A tyrosine on one of the target's strands, with a hydroxyl for hydrogen bonding and a ring for packing, lies between a hydrophobic patch and a cluster of charged side chains. The target is a PsbP C-terminal domain-containing protein from a Thermoprotei archaeon, and the binder is an 84-residue minibinder. All structures and outcomes here are computed, and none has been tested by experiment.

Target sequence: MSETSDQEFELFAAYKISIEYPSGWEIQIKALKRDQGVVSFKSKNEECVCTLTWGPLKGVQKKFSDPEEQAQSVIDGFREKSGIKDFALLEKRRLTINGHEAAMLRVKAKLKLGSLLSRTWLSSNIQALYLYCDETERYLIVYALSPPQEDDYLNIFSHMIQSLKCH

Starting binder: NKVLVVVLVYVDDDGDLELELFAVKSKDDDEDDDDDDDIDFMERILGEDFKKLKEMIKGGASKKEIAIQALDIIYQFLIWYNLF

This is the structural model for those sequences.
């Protein structure tokens, strides 16, 4: 019996955007337009969610020079505006995905759950890719939320972003 | 002026959803008129996601599942906030 992590992947494709996602995960299409989309892929145990979203490139380019600058603004938002107070930036780097410059980040965050009188903390792992597509004039963001003790989701996210095509 | 809403989500020990909403003014004097359809779009998506979160809590979802759904809502909001 194989001991390797042999996750099979399936293809989601629409409007010249495509991404491979783990076989058997639930697809939840929240919006599906050529220039605006939100598609989530949810693991069977519902403890991991990966979301692909896209929108008009000119909207992001009003505020950000490149994908890394946009990624940094989301990090800043977690620190200052979300009310999530404990997070750790584990990685932020530039990379190339199928010929497009992109930025990737990985964050560990703690979310407070419970009433003001009884609170608990749950840790979550956050991974994200930010990519600008000049050919179709769209930005794309892929982000994944998972439990921090699940290394398999790190490998799954890596596969998903390497498979991403935007034109 | 458009109002940007920041949401902080708690689930109490009884499993009831606690939401804290913060109204934040967006910038208002620039060429933002074309953004109204995008704002309505994101408000619909977030509203549907909040409804799902409520159903999960009532249905007895685990704290891990609730946290992931709540964080998904927060991440979508942060993307939207940075664009508008």
């Amino acid at each position: 019996m194989s001991e390797t992590s042999d996750q099979e992947f399936e293809l989601f494709a629409a409007y010249k955007i495509s991404i491979e996602y783990p076989s058997g995960w639930e697809i939840q299409i929240k919006a599906l337009k050529r220039d605006q989309g939100v598609v989530s892929f949810k693991s069977k145990n519902e403890e991991c969610v990966c979301t692909l979203t896209w929108g008009p490139l000119k909207g992001v380019q009003k505020k950000f020079s490149d994908p890394e600058e946009q990624a940094q603004s989301v990090i800043d938002g977690f620190r200052e505006k979300s009310g999530i107070k404990d997070f750790a930036l584990l990685e932020k780097r530039r990379l190339t995905i199928n010929g497009h410059e992109a930025a990737m980040l990985r964050v560990k965050a703690k979310l407070k759950l419970g009433s003001l009188l009884s609170r608990t903390w749950l840790s979550s792992n956050i991974q994200a890719l930010y990519l600008y597509c000049d050919e179709t004039e769209r930005y794309l963001i892929v982000y994944a939320l998972s439990p921090p003790q699940e290394d398999d989701y790190l490998n799954i996210f890596s596969h998903m972003i390497q498979s991403l095509k935007c034109h | 002026n458009k109002v940007l809403v920041v949401v902080l989500v708690y689930v109490d020990d009884d499993g009831d959803l606690e939401l804290e909403l913060f109204a934040v003014k967006s910038k208002d004097d620039d060429e933002d008129d074309d953004d109204d359809d995008d704002i309505d779009f994101m408000e619909r998506i977030l509203g549907e996601d909040f409804k799902k979160l409520k159903e999960m809590i009532k249905g007895g979802a685990s704290k891990k599942e609730i946290a992931i759904q709540a964080l998904d809502i927060i991440y979508q909001f942060l993307i939207w906030y940075n664009l508008f």

That tyrosine is the target's Tyr143. The binder lays its second helix across it, while its first helix sits by the target's Lys30. Each round applies one or more substitutions to the best design so far.

The binder's Phe41, in the first helix, rests against the target's Ala31, Gln36 and Val38. Can the F41Y variant out-bind the starting design? No, it is predicted to tie, so the start is retained. Tyrosine keeps the contacts with Ala31 and Gln36 but loses Val38. Its hydroxyl finds no steady partner, which may be why it adds nothing.

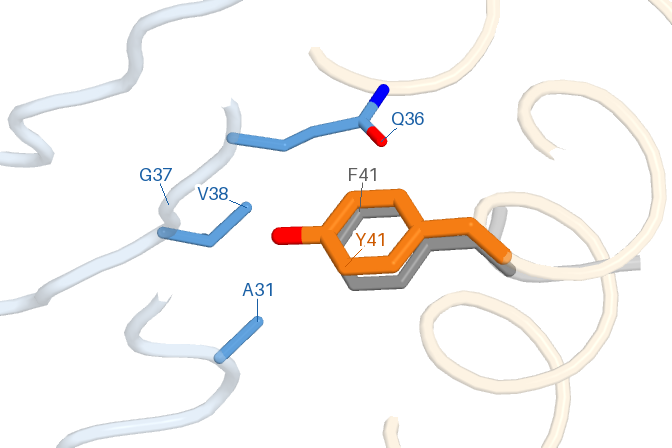
F41Y beside the target's Ala31, Gln36 and Val38, with the old side chain gray, the new one orange and target residues blue. In every panel, a dashed line is a polar contact in that particular model; the description keeps to bonds found in a majority of the models.

Asp13, in a binder loop, hydrogen-bonds to the target's Ser118. Would D13K compromise the binder's hold? Unlikely; the modelled hold stays about the same, and the substitution is not kept. Lysine makes no lasting contact, which suggests that the loop's hydrogen bond is worth little.

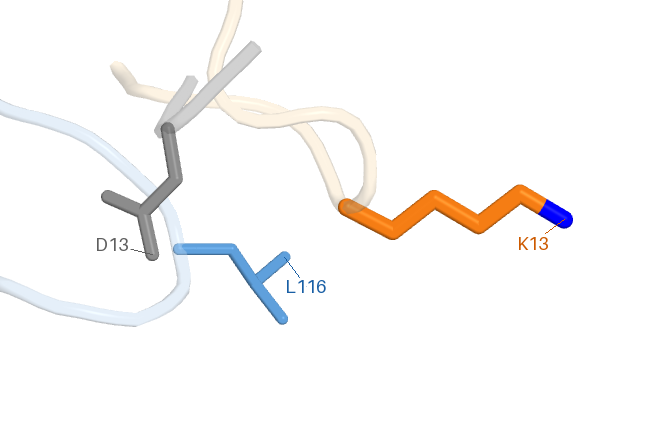
D13K near the target's Leu116, with the old binder laid onto the new pose.

The binder's Lys64, early in the second helix, lies against the target's Glu47. What is the expected effect of K64M? It is expected to enhance binding, and it is carried forward. Methionine still meets Glu47 and also reaches the target's Pro147. The lysine forms no salt bridge with that glutamate, so an uncharged, flexible chain probably covers this surface at a lower cost in shed water.

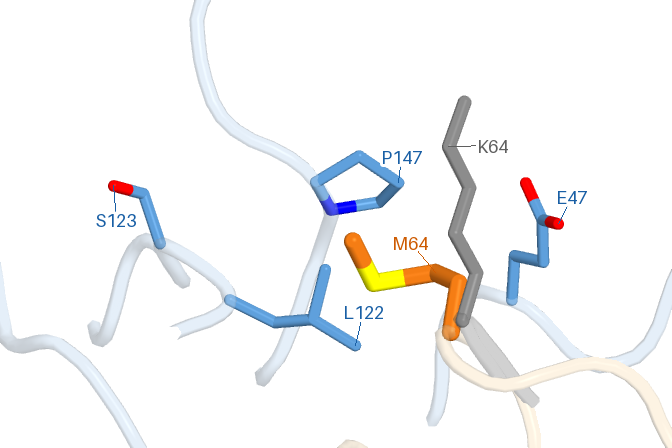
K64M among the target's Glu47, Leu122 and Pro147.

Leu71, midway along the same binder helix, touches the target's Leu145. Were the binder to carry L71I, how would it fare against the best design so far? Likely far worse, so leucine stays. The variant cannot be placed on the target with confidence, leaving no new contacts to read. Isoleucine is just as hydrophobic but branches next to the backbone, which may spoil the fit or strain the helix.

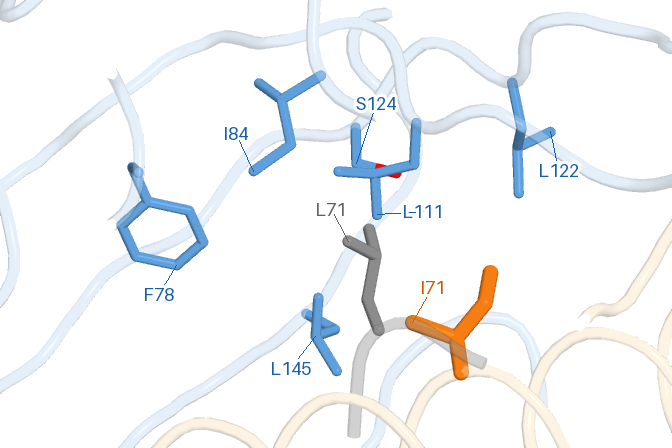
L71I with the target's Phe78, Leu111 and Leu145.

The binder's Asp72 forms a salt bridge with the target's Lys30, hydrogen-bonds to Thr51 and Tyr143, and lies against Tyr143 and Leu145. Can the D72H variant out-bind the best design so far? Yes, the prediction says it can, and histidine is adopted. It hydrogen-bonds to Lys30 and Tyr143 while resting on Thr51 and Tyr143. A polar ring plausibly suits this sheltered spot because it keeps hydrogen bonds without burying a full charge.

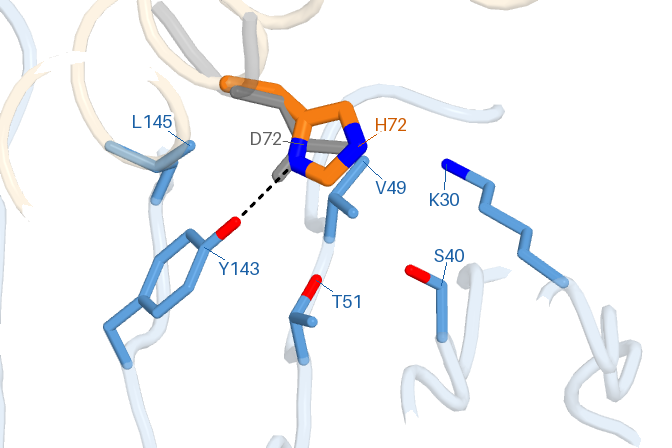
D72H among the target's Lys30, Thr51, Tyr143 and Leu145.

Along the second helix, the binder's Leu71 meets the target's Leu111 and Leu145, and its Leu83 meets Val60 and Tyr139. Between them, its Tyr75 contacts Val74, Phe78, Ile126 and Tyr143 and hydrogen-bonds to Tyr130. Would L71M+Y75L+L83Q compromise the hold? Yes, it is predicted to do so severely, and the set is dropped. No reliable placement emerges. Losing an aromatic anchor, making a hydrophobic contact polar and reshaping position 71 could each contribute, and the blame cannot be divided.

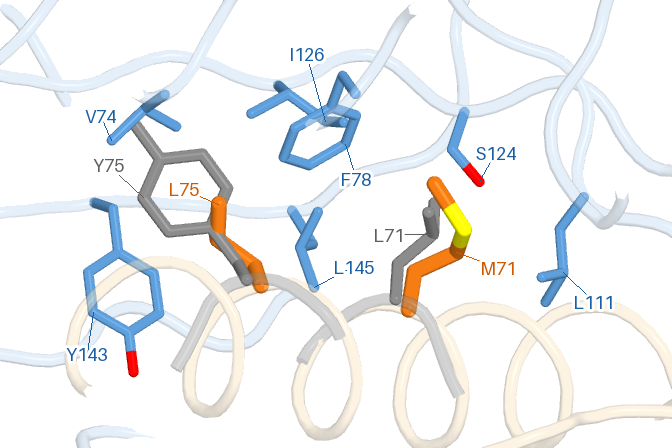
Y75L and L71M with the target's Val74, Phe78, Ile126, Tyr143 and Leu145.

The binder's Asp13 now shares a backbone hydrogen bond with the target's Ser115. In the second helix, its Gln69 grazes Lys42, and its Asn82 touches Phe64 and bonds through the backbone to the target's Lys63. What should D13Q+Q69E+N82W do to binding? It is expected to diminish it greatly, and is set aside. Gln13 loses contact, Glu69 gains a salt bridge with Lys42, and Trp82 lies against Phe64 and Ser73 without the backbone bond. These contacts do not explain so large a fall, though the bulk of tryptophan is one suspect.

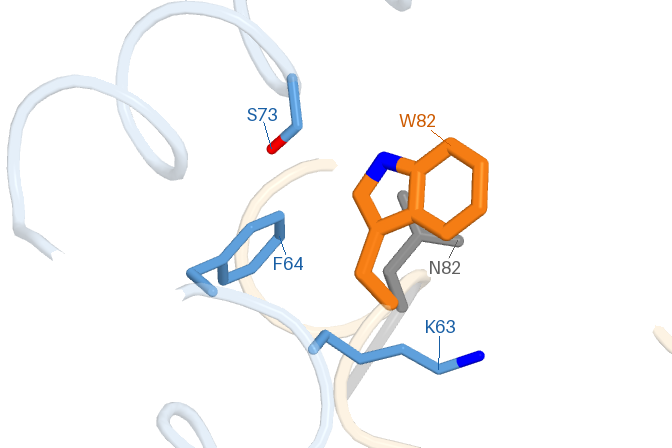
N82W beside the target's Lys63, Phe64 and Ser73.

Gln76, in the binder's second helix, hydrogen-bonds to the target's Tyr143. How would a binder carrying Q76L fare? Likely on par with the best design so far, which stands. Leucine only brushes Val38 and Tyr143. Either the hydrogen bond matters little, or a small hydrophobic gain offsets its loss.

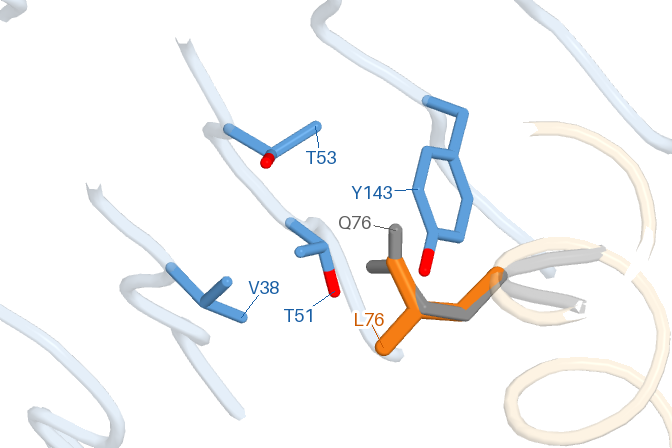
Q76L near the target's Val38, Thr53 and Tyr143.

Glu48, in the binder's first helix, has no steady contact with the target. Can the E48Q variant out-bind the best design so far? No, the computed result is a tie, and glutamate remains. Glutamine just reaches the target's Lys30, probably too lightly to matter.

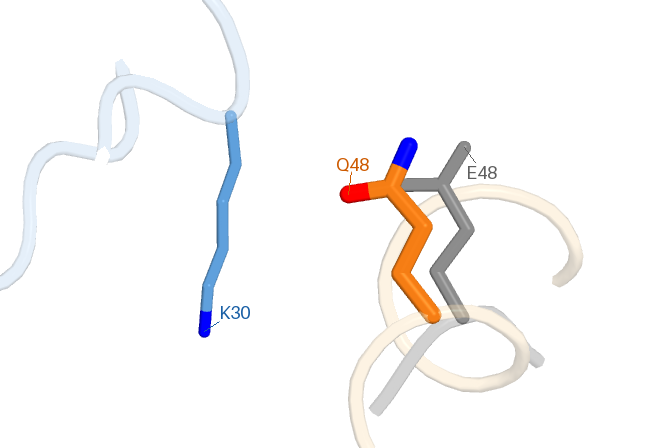
E48Q near the target's Lys30.

In the second helix, the binder's Met64 contacts the target's Glu47 and Pro147, its Ile68 contacts Glu47, Val49, Leu145 and Ser146, and its Trp80 contacts Val38. Would M64T+I68H+W80Q loosen the hold? Yes, the predicted loss is large, and the set is rejected. The complex can no longer be modelled with confidence. All three substitutions put polar groups where nonpolar surface meets the target, a plausible shared cause, but none is tested alone.

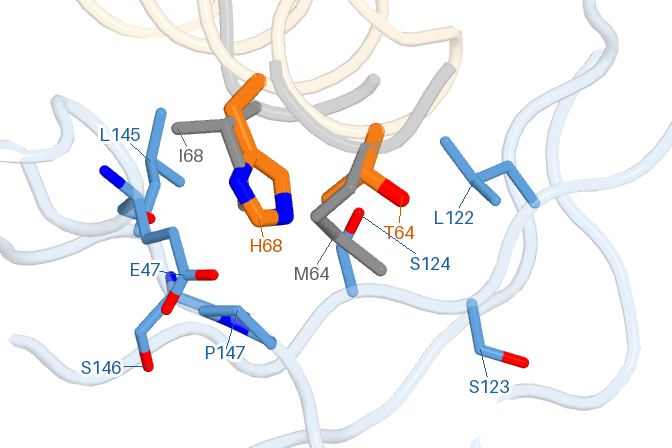
I68H and M64T with the target's Glu47, Leu122, Leu145 and Pro147.

The binder's Lys52, in the first helix, lightly contacts the target's Lys42 and Glu46. What is the expected effect of K52D? Essentially none on binding, so it is not kept. Aspartate forms a salt bridge with the target's Lys30, but the binder's His72 loses its hydrogen bond to that same lysine. Lys30 seems merely to change partners.

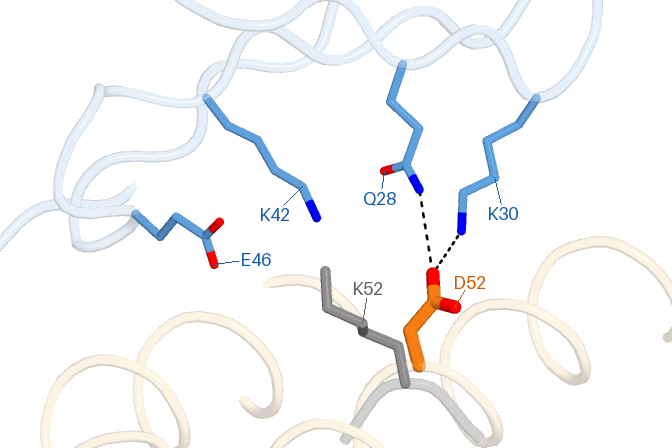
K52D among the target's Lys30, Lys42 and Glu46.

Ile45, also in the binder's first helix, leans on the target's Lys30. Were the binder to carry I45M, how would it compare? Likely worse than the best design so far, so isoleucine is retained. Methionine touches Lys30 and extends to Val38, but the binder's Trp80 loses Val38 and its Arg44 loses a hydrogen bond to the Lys30 backbone. The longer chain appears to gain its contact at its neighbours' expense.

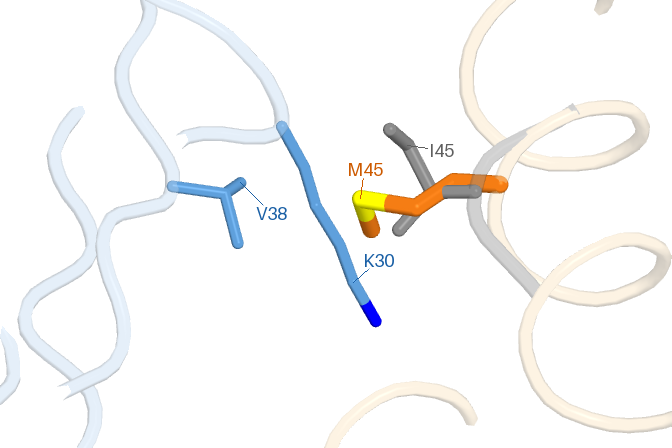
I45M beside the target's Lys30 and Val38.

The binder's loop residue Asp12 skims the target's Gly114. In the second helix, the binder's Lys63 meets Leu113 and Thr120, and its Leu78 meets Val74, Gly77 and Phe78. Can D12L+K63L+L78Q out-bind the best design so far? No, it ties in the prediction and goes no further. Leu12 makes no steady contact, and Leu63 keeps only Leu113. Gln78 preserves the leucine's contacts and adds a hydrogen bond to the target's Lys81, so this edge of the hydrophobic patch may tolerate a polar tip, although offsetting effects could be hidden.

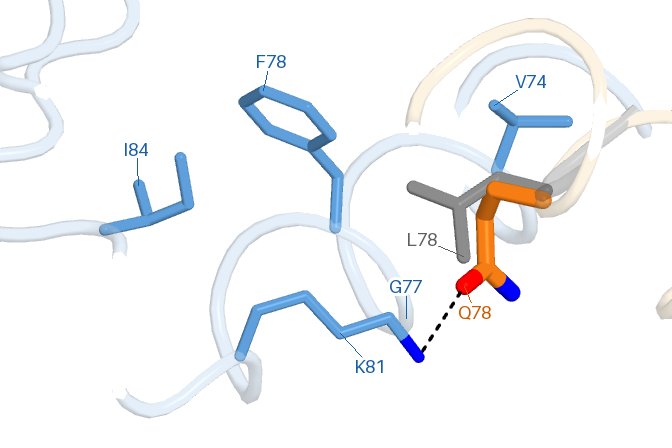
L78Q with the target's Val74, Gly77, Phe78 and Lys81.

Val11, in the binder's loop, makes a glancing contact with the target's Gly114. Would V11K weaken the hold? Unlikely; it is predicted to stay about the same, and valine remains. Lysine only grazes Gly114 and Ser115, again suggesting that this loop contributes little.

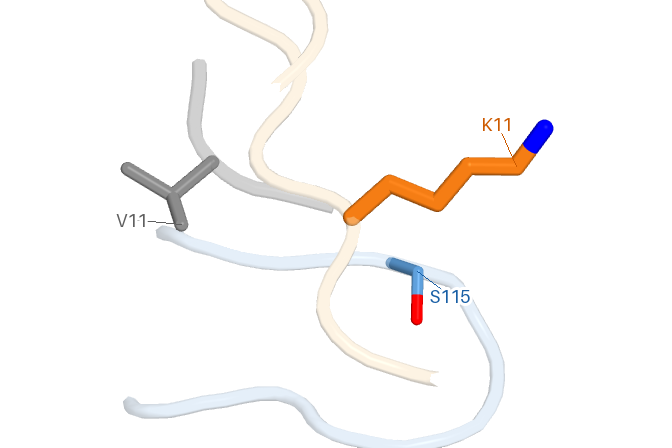
V11K near the target's Ser115, with the old binder laid onto the new pose.

The binder's loop residues Val9 and Leu17 have no steady target contact, while its Glu65, in the second helix, sits against the like-charged Glu46 of the target. What is V9F+L17K+E65A expected to do? It should enhance binding by the prediction, and all three substitutions are carried forward. Phe9 and Lys17 remain off the interface, and Ala65 touches Glu46 without a charge. The binder's Lys52 now forms a salt bridge with Glu46, its Met56 settles against that residue, and its Ser62 hydrogen-bonds to Glu47. Relief of repulsion is the likeliest explanation, though no variant isolates E65A.

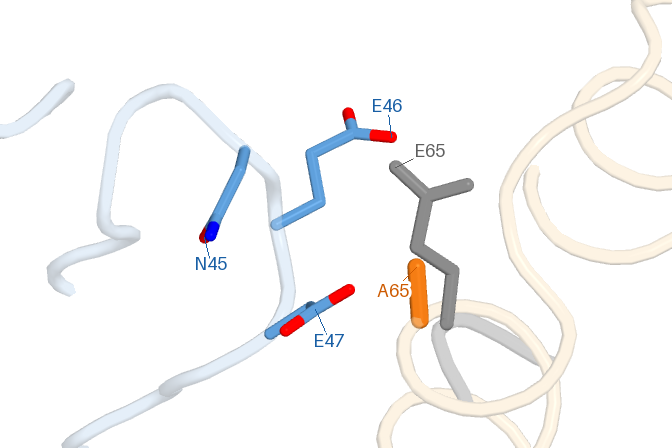
E65A beside the target's Asn45, Glu46 and Glu47.

In this updated binder, Glu48 still lacks a steady partner on the target. How would E48Q fare now? Likely on par with the best design so far, which is unchanged. Glutamine again only brushes the target's Lys30, so charge at this position appears unimportant.

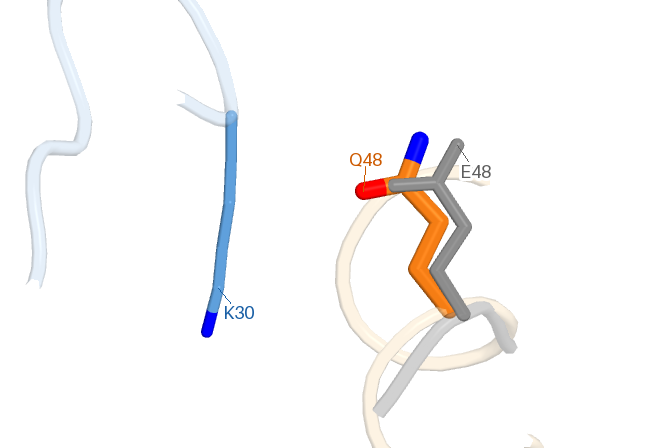
E48Q in the updated binder, near the target's Lys30.

The binder's loop residue Ala23 just reaches the target's Lys81, its Arg44 hydrogen-bonds to the Lys30 backbone, and its Leu78 lies on Gly77 and Phe78. Can A23D+R44Q+L78Y out-bind the best design so far? No, it is predicted to fall short and is discarded. Asp23 and Gln44 make no steady contacts, while Tyr78 touches the same residues as the leucine. The Arg44 bond also vanishes with I45M, which makes its loss a reasonable but unproven cause.

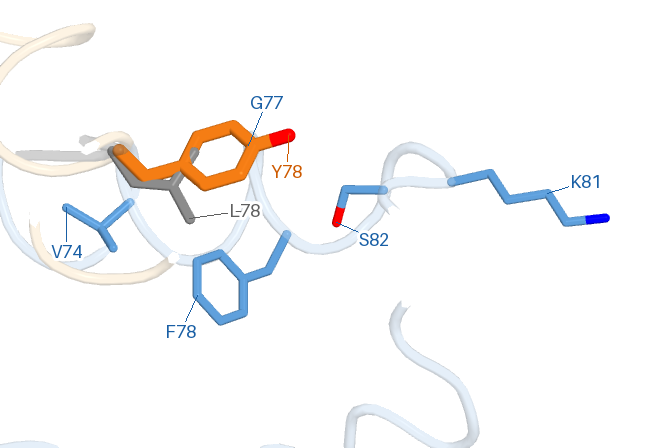
L78Y with the target's Gly77, Phe78 and Lys81.

The binder's Lys52 is now paired with the target's Glu46 in a salt bridge. Would K52D compromise the hold in this setting? Unlikely; the modelled hold is about the same, and lysine stays. Aspartate bridges to the target's Lys30 instead. The binder's His72 again gives up its bond to Lys30, gaining one to Thr51 but losing contact with Val49 and Leu145. The exchanges seem to cancel.

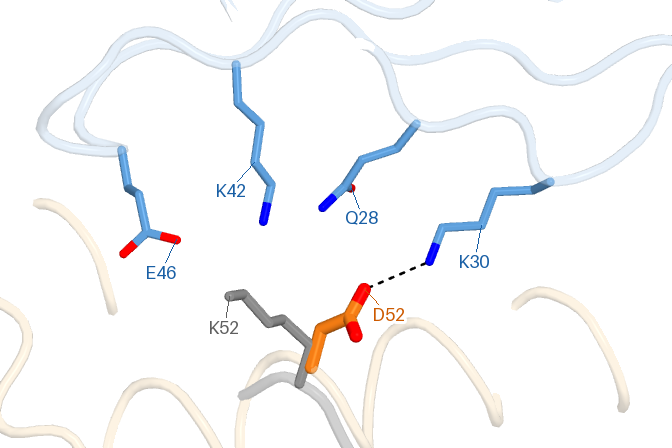
K52D in the updated binder, with the target's Lys30, Lys42 and Glu46.

The best design overall carries V9F+L17K+K64M+E65A+D72H. It is predicted to bind far better than the start, with a confidently modelled interface.

Final binder: NKVLVVVLFYVDDDGDKELELFAVKSKDDDEDDDDDDDIDFMERILGEDFKKLKEMIKGGASKMAIAIQALHIIYQFLIWYNLF

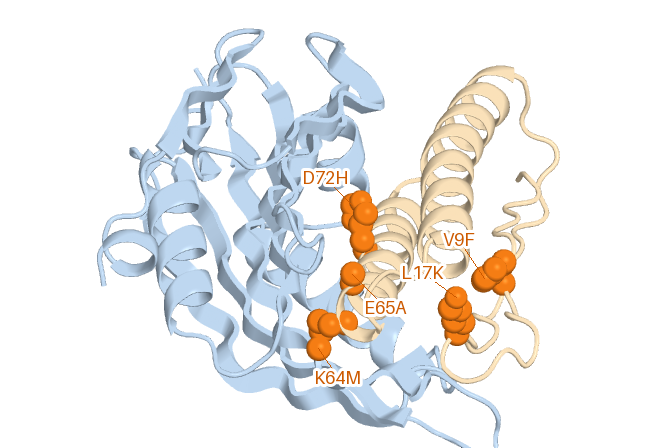
The whole final complex, with the target pale blue, the binder pale orange and the side chains that differ from the start as orange spheres.

The predictions favor a binder whose second helix carries the interface, with Ile68, Leu71, Tyr75, Ile79 and Leu83 covering the hydrophobic surface that includes the target's Val49, Phe78, Ile126, Ile141 and Leu145. Leucine is preferred over isoleucine at binder position 71, while the evidence for 68, 75 and 83 comes only from grouped substitutions and Ile79 is untested. At 72, a polar ring that hydrogen-bonds to the target's Lys30 and Tyr143 does better than aspartate. Near the target's Glu46, Glu47 and Pro147, the predictions favor methionine at 64 and, less certainly, a small neutral residue at 65. In the first helix, they favor keeping Ile45 and probably Arg44 beside the target's Lys30.

Binder positions 11, 13, 41, 48, 52 and 76 tolerate the substitutions tried without predicted gain. The things to avoid are branching next to the backbone at 71, a longer chain at 45, several polar replacements on the hydrophobic face, and probably an acid facing the target's Glu46. A new salt bridge is no assurance of better predicted binding, especially when it takes Lys30 from an existing partner.